# Nanobody substitutions against a Sanguibacter anti-sigma B factor antagonist

Target, the anti-sigma B factor antagonist from Sanguibacter: MGNAEVGAFALDDKNESRWILTGEIDISVHEKFREVWSVDRRSATPVDVDMSDVTFIDSSGLRILYDARRATPEDEVPTLTNVPERVRWIIDVTGLTEMFRLVPAAPES

Starting nanobody, numbered sequentially along the chain: QVQLQESGGGLVQAGGSLRLSCAASGNSFLLDLMGWYRQAPGKEREFVAAIWDDGDPVYADSVKGRFTISRDNAKNTVYLQMNSLKPEDTAVYYCASIAFLYWGQGTQVTVSS

Folding the sequences together gives this model.
């Protein structure tokens, strides 16, 4: 099976506030996400969602981003890193720009 | 392919109420996240409210407490109850399938002082 297009959700082994999304983010990925992160679970620090390897995202996948906001402390906003152009555009047109901090990828050295 | 038809717009006095409806047809996955946007003359289109297929809503700060979004999945219809209307709510209101960026034709809401 091709790894680049298989959708996945994982927590960073060293920092469970860092959420890692890869591949095609759809209903199956949302179901796996819910197995790892319960709806009532909160993070002690702002969630950072790494989207560097995301190739596609639908409505079910976008719900994970809303949950990042809900998991983040009330006075803070989660960070979305390496947001694909389509996701950035959806966030802009949906008025969600105030709910997230969008951070480009760190330059390669 | 999505068809979105708004209705319920009109002229209302400040402090009044209107209920907008959006009848949608198309594949169910295109209707997962539905919402409303508005555009006043000379302004950028702005987000008003959205609702997921399970009924979880999101609102713009400017309408929280005054507007309520809801949906009837059996009828593929999304509603926007607008209460305590103000002249600054005057705009063309568009129904949208947000994740796929389909838009309706719009319905005019005019709030007179």
């Amino acid at each position: 099976m091709g790894n680049a297009e298989v959708g996945a959700f994982a927590l960073d082994d060293k920092n469970e506030s860092r959420w890692i999304l890869t591949g095609e983010i759809d209903i199956s990925v949302h179901e796996k996400f819910r197995e790892v992160w319960s709806v009532d679970r909160r993070s002690a620090t702002p969630v950072d969602v790494d989207m560097s390897d995301v190739t596609f995202i639908d409505s079910s996948g976008l719900r994970i981003l809303y949950d990042a906001r809900r998991a983040t402390p009330e006075d803070e906003v989660p960070t979305l890193t390496n947001v694909p152009e389509r996701v950035r555009w959806i966030i802009d047109v949906t008025g969600l720009t105030e709910m997230f901090r969008l951070v480009p990828a760190a330059p390669e050295s | 392919q999505v068809q979105l038809q708004e209705s319920g717009g009109g002229l209302v006095q400040a402090g009044g109420s209107l209920r907008l409806s959006c009848a949608a047809s198309g594949n169910s996955f295109l209707l997962d996240l539905m919402g409303w946007y508005r555009q006043a003359p000379g302004k950028e289109r702005e987000f008003v409210a959205a609702i997921w297929d399970d009924g979880d809503p999101v609102y713009a700060d400017s309408v929280k407490g005054r507007f309520t979004i809801s949906r009837d999945n059996a009828k593929n219809t999304v509603y926007l109850q607008m209460n305590s209307l103000k002249p600054e709510d005057t705009a063309v209101y568009y129904c949208a399938s947000i994740a796929f960026l389909y838009w309706g034709q719009g319905t005019q809401v005019t709030v007179s002082s």

All structures and binding effects below came from computation, and none was measured.

## I98→L

Binder I98 lay in CDR3. Its partners were unknown, because the starting design, the first template, had no reliably modelled binding position. Benchmarked against that template, the mutant ranked about equally for predicted binding. It was no easier to place, and the substitution was not kept.

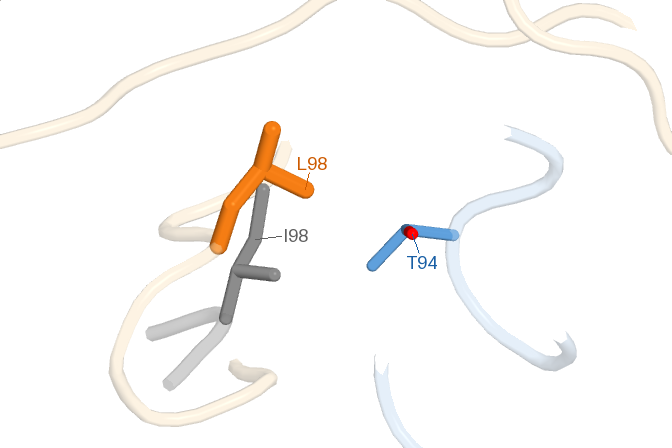
I98→L near target T94, with the old side chain gray, the new one orange and target residues blue. Only one of the repeated predictions is pictured each time, with dashes for its possible hydrogen bonds; only those that persist from model to model count as bonds in the text.

## W52→E + L101→F

Binder W52 in CDR2 and L101 in CDR3 likewise had no assignable partners. The predicted effect on affinity was detrimental. With no dependable pose, the loss could not be traced to either the new charge or the new ring.

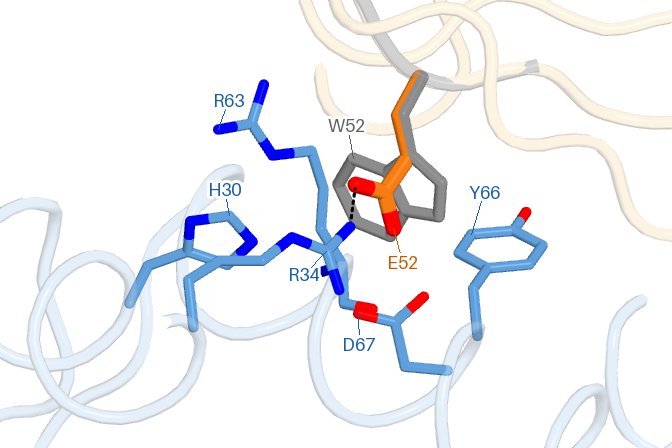
W52→E with target H30, R34, R63, Y66 and D67, the old binder overlaid on the new pose.

## L33→T + D54→N

These substitutions made CDR1 more polar and removed a CDR2 charge, at positions whose contacts were still unknown. The mutant's computed affinity appeared lower than the template's. Its placement stayed uncertain, leaving the cause open.

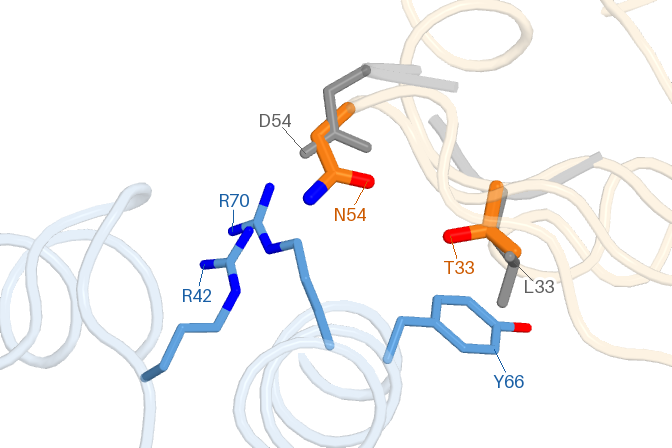
L33→T + D54→N with target R42, Y66 and R70, the old binder overlaid on the new pose.

## W52→Q + L101→M

Binder W52 and L101, still without known partners, became a neutral amide and a flexible hydrophobic residue. Set against the template, predicted affinity came out behind. Again there were no trustworthy contacts to explain why.

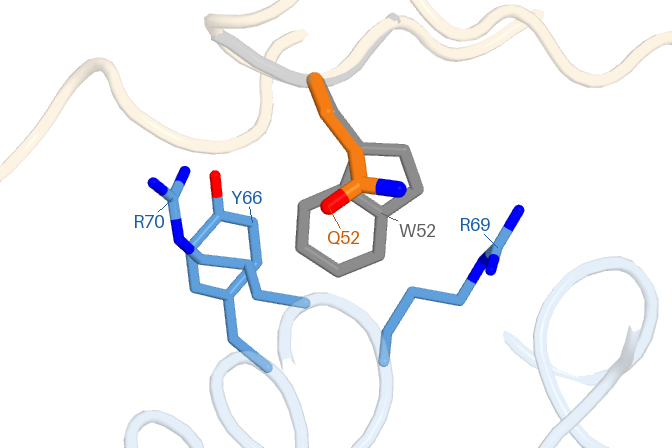
W52→Q with target Y66, R69 and R70, the old binder overlaid on the new pose.

## W52→D + V58→I

Both positions lay in CDR2 of the unplaced starting design. The model suggested that the pair enhanced recognition of the target, and this mutant became the template.

A credible pose now emerged. Binder D52 formed a salt bridge with target R34 and met target Y66 through packing and a backbone hydrogen bond, although it sat near the like charge of target D67. Binder I58 rested against target Y66, R69 and M99. A short acid beside arginines and a larger hydrophobic side chain both plausibly suited this surface, but their contributions could not be separated.

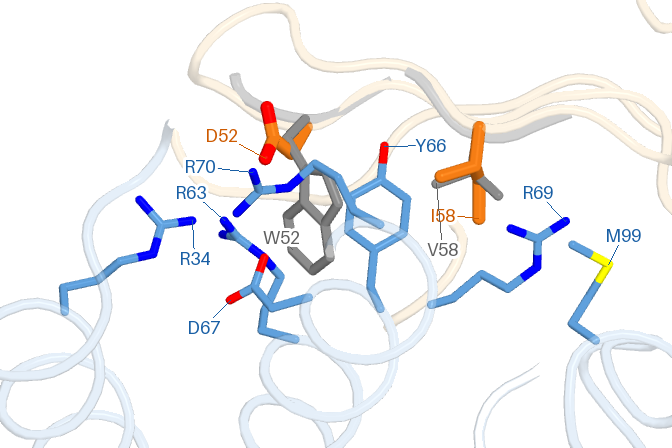
W52→D + V58→I with target R34, Y66, D67, R69 and M99, the old binder overlaid on the new pose.

## L101→H

In the new template, binder L101 lay against target V93 and T94. In silico, histidine lowered expected affinity sharply. The complex could no longer be placed reliably, perhaps because a polar ring was a poor match for this largely nonpolar patch.

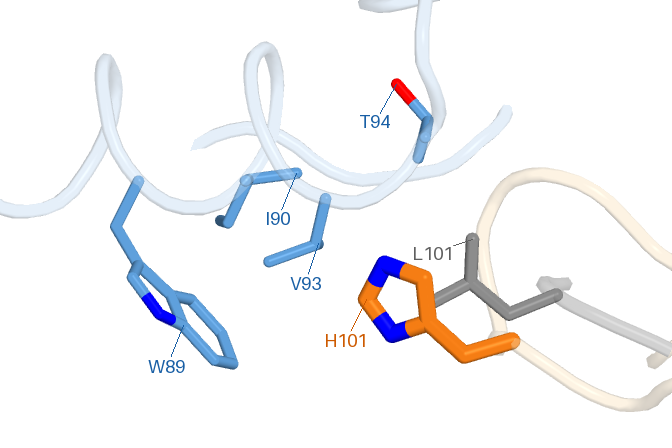
L101→H with target W89, I90, V93 and T94.

## D56→Y

Binder D56 in CDR2 packed and formed a salt bridge with target R70, and made a backbone hydrogen bond to target Y66. The mutant ranked far above the template for predicted binding and replaced it.

Tyrosine kept the hydrogen bond and lay against both target Y66 and R70. Binder D54 took over the salt bridge to R70, while binder I58 lost touch with target R69. The likely gain was added aromatic packing with the arginine's charge still paired.

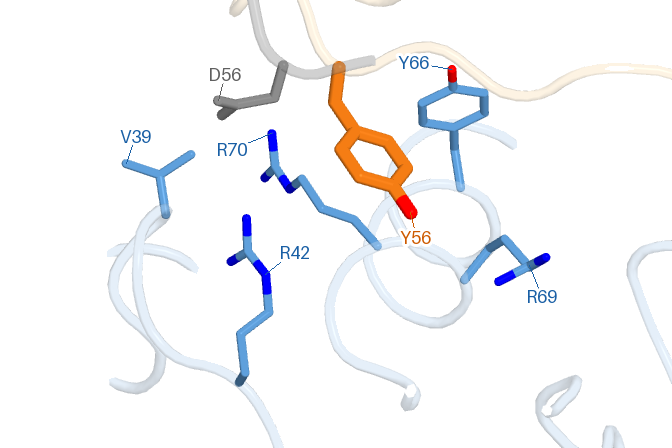
D56→Y with target R42, Y66, R69 and R70.

## D32→M + I58→L

Binder D32 in CDR1 packed and formed a salt bridge with target R63, while binder I58 touched target Y66 and M99. The computed effect on affinity was beneficial, and both substitutions entered the template.

Binder M32 lay against target I27 and R63, and binder L58 restored the contact with target R69. Binder D54 gained a salt bridge to R63, and binder D52 also packed against that arginine. Once more, nonpolar contact seemed to grow while a neighbouring acid covered the charge, though neither substitution was tested alone.

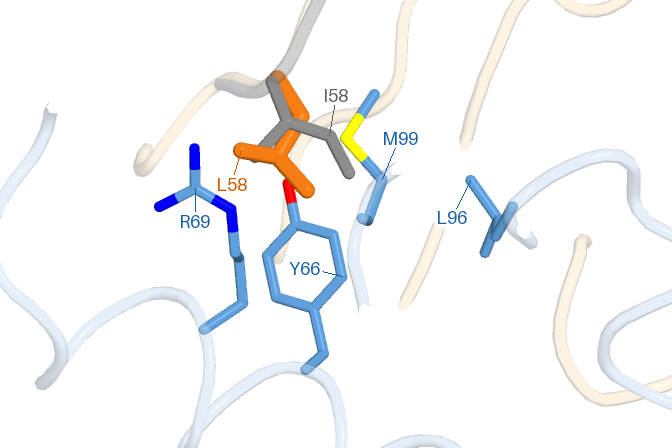
I58→L with target Y66, R69, L96 and M99.

## D53→R + Y56→D

Binder D53 in CDR2 formed a salt bridge with target R63, and binder Y56 lay against target Y66 and R70. The mutant's predicted affinity appeared far lower than the template's. No reliable pose remained. Arginine probably repelled target R63, while the tyrosine's packing was also removed.

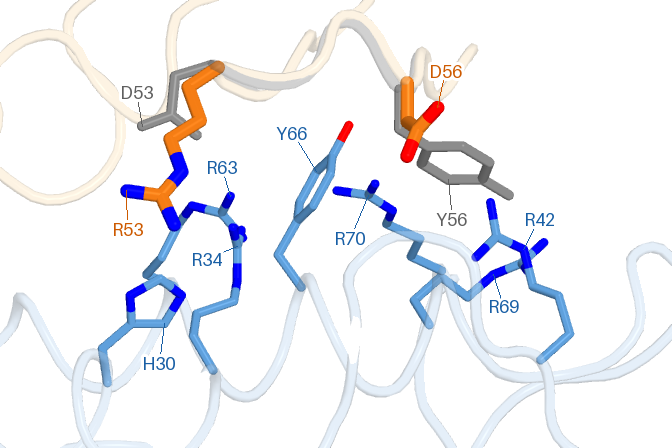
D53→R + Y56→D with target R34, R63, Y66 and R70, the mutant overlaid on the template's pose.

## I98→F

Binder I98 touched target T94. Set against the template, the mutant's computed affinity came out behind. Phenylalanine kept that contact and also reached target L96, so the contacts did not explain the loss. The rigid ring may have fitted less comfortably than an aliphatic side chain.

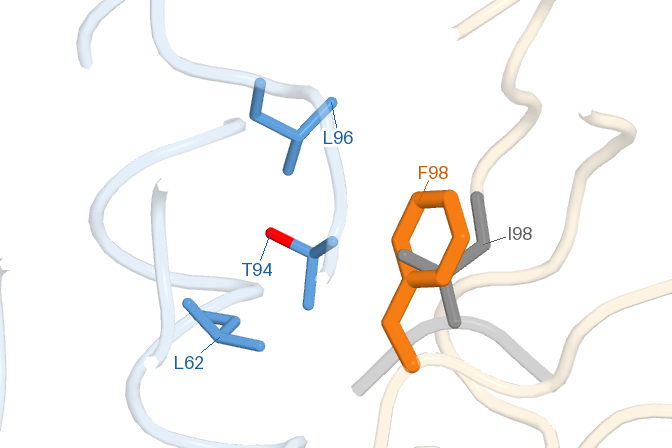
I98→F with target L62, T94 and L96.

## Y56→D

Binder Y56, lying against target Y66 and R70, was now reverted alone. The model suggested that this hindered recognition of the target.

Aspartate retained the backbone hydrogen bond and regained its salt bridge with R70, but lost the packing against Y66. The ring thus seemed worth more than another charge pair. The drop was smaller than with D53→R included, implying that the charge reversal had carried its own cost.

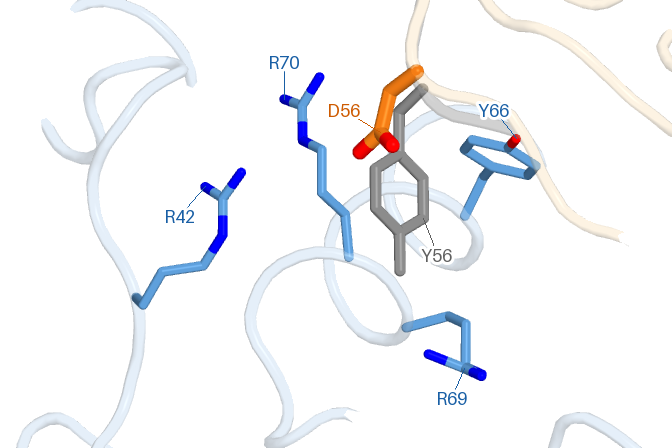
Y56→D with target R42, Y66, R69 and R70.

## L58→Y + I98→T

Binder L58 contacted target Y66, R69 and M99, and binder I98 contacted target T94. In silico, the pair greatly lowered expected affinity. The pose became uncertain. Tyrosine may have crowded its site and threonine may have offered too little nonpolar surface, but neither effect was isolated.

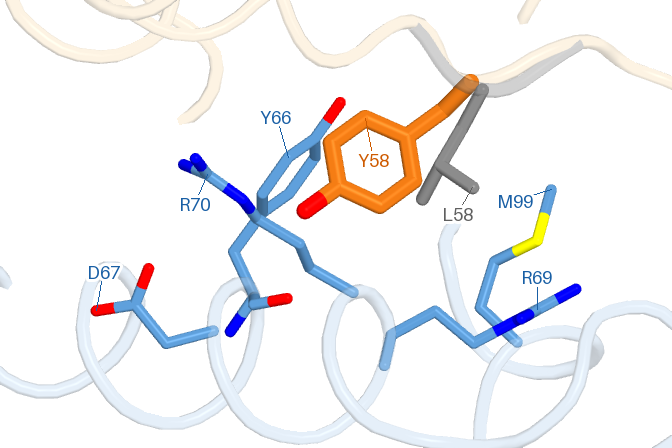
L58→Y with target Y66, R69, R70 and M99, the mutant overlaid on the template's pose.

## L33→R + D52→W

Binder L33 rested on target L62 and Y66. Binder D52 packed against target R63 and Y66, and by now formed salt bridges with target R63 and R70. Benchmarked against the template, the mutant ranked far lower for predicted binding.

It could not be placed dependably. A positive charge at a hydrophobic contact and a bulky ring in place of the bridging acid were both plausible causes.

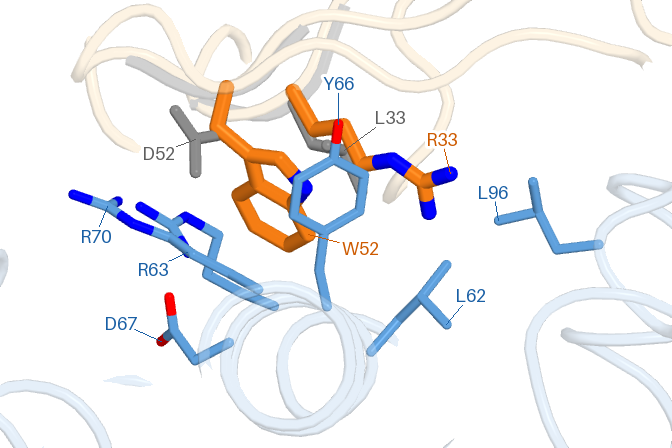
L33→R + D52→W with target L62, R63, Y66 and R70, the mutant overlaid on the template's pose.

## F29→E

Binder F29 in CDR1 had no consistent partner on the target. Essentially no effect on affinity was predicted, and the template stayed unchanged.

Glutamate touched target I27, while binder M32 lost that contact. Binder A99 and F100 gained packing with target S59, but A99 lost its backbone hydrogen bond there. These shifts may have cancelled out at a tolerant edge of the interface.

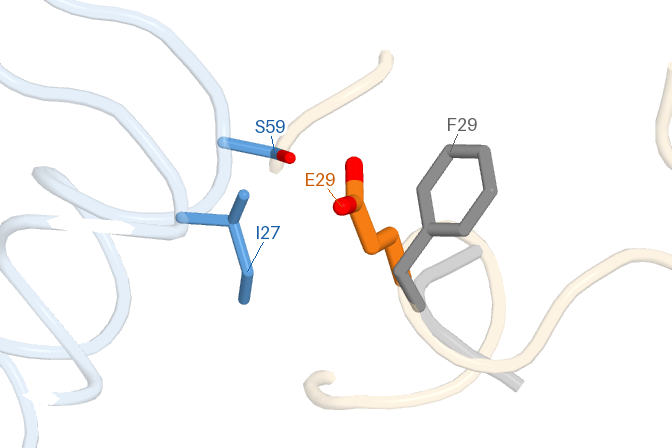
F29→E with target I27 and S59.

## Y56→D + L58→T

Binder Y56 and L58 both lay against target Y66, with the former also reaching target R70 and the latter target R69 and M99. Computed affinity appeared far lower than the template's.

Binder D56 again paired with R70. Binder T58 hydrogen-bonded to Y66 and R69, but both it and binder F47 lost contact with target M99. Since Y56→D alone cost less, the new hydrogen bonds apparently failed to replace leucine's hydrophobic packing.

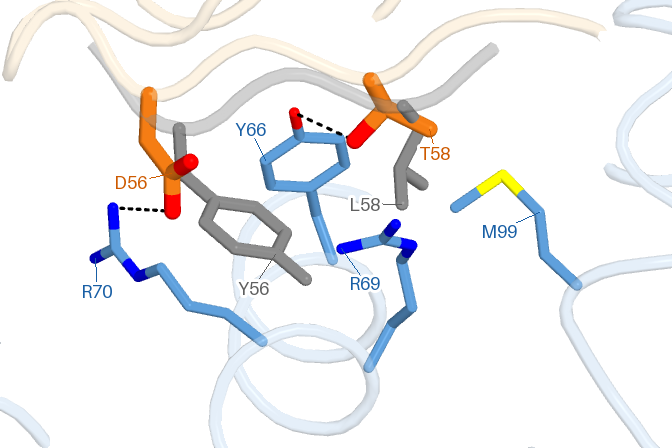
Y56→D + L58→T with target Y66, R69, R70 and M99.

## Y56→D + L58→I

The same binder residues around target Y66 were changed, this time keeping position 58 hydrophobic. Set against the template, predicted affinity came out far behind.

Binder D56 behaved as before. Binder I58 kept target Y66 and M99 but missed R69, and binder L33 lost target L62. The loss again exceeded that of Y56→D alone, suggesting that leucine's shape mattered as well as its hydrophobicity.

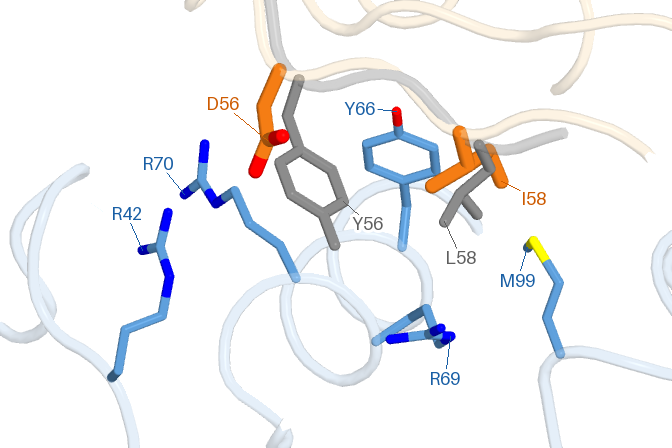
Y56→D + L58→I with target Y66, R69, R70 and M99.

## A99→L

Binder A99 in CDR3 made a backbone hydrogen bond to target S59 and touched target L62. The model suggested that leucine enhanced recognition of the target, and it was kept.

Binder L99 preserved both interactions and extended to target S60 and R63, probably filling space that alanine had left empty. Elsewhere, binder F29 gained contact with target I27, binder L33 lost target L62, and binder D61 no longer sat near the like charge of target E98.

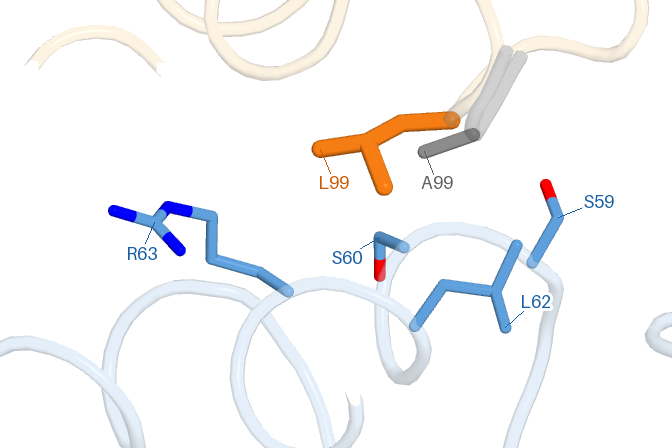
A99→L with target S59, S60, L62 and R63.

## What the predictions favored

The best design carried D32→M + W52→D + D56→Y + V58→L + A99→L. It had a confidently modelled interface and far better predicted binding than the start.

Final nanobody: QVQLQESGGGLVQAGGSLRLSCAASGNSFLLMLMGWYRQAPGKEREFVAAIDDDGYPLYADSVKGRFTISRDNAKNTVYLQMNSLKPEDTAVYYCASILFLYWGQGTQVTVSS

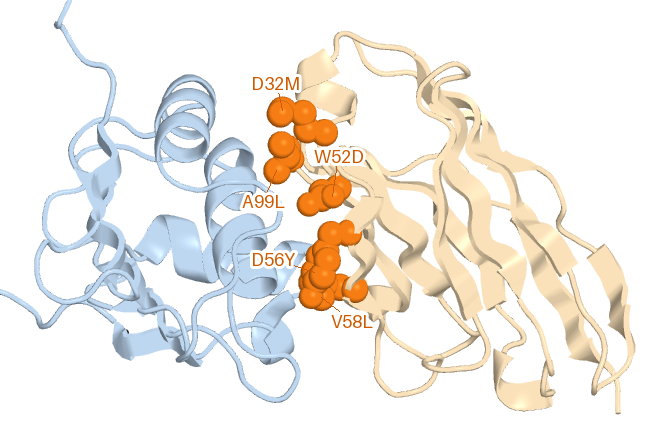
The whole final complex, with the target pale blue, the binder pale orange and side chains that differ from the start as orange spheres.

The predictions favored a binder that enclosed helical target Y66 while pairing the nearby arginines. Binder L33, A50, D52, Y56 and L58 all contacted that tyrosine. An aromatic ring was preferred at binder position 56, and leucine at 58, where it also reached target R69 and M99. The short acids at binder positions 52 to 54 together paired with target R34, R63 and R70, apparently freeing positions 32 and 56 for packing.

CDR3 was best served by aliphatic side chains: binder I98 against target T94, L99 against target S60, L62 and R63, and L101 against target S59 and W89 in the final pose. The framework added binder Y37 at target T94 and binder F47 at target G95, L96 and M99. Binder position 29 tolerated either a ring or an acid.

The models argued against aspartate at binder position 56, phenylalanine at 98 and histidine at 101. On the less direct evidence of paired substitutions, they also disfavored arginine at 33 or 53, tryptophan at 52, and threonine, isoleucine or tyrosine in place of leucine at 58.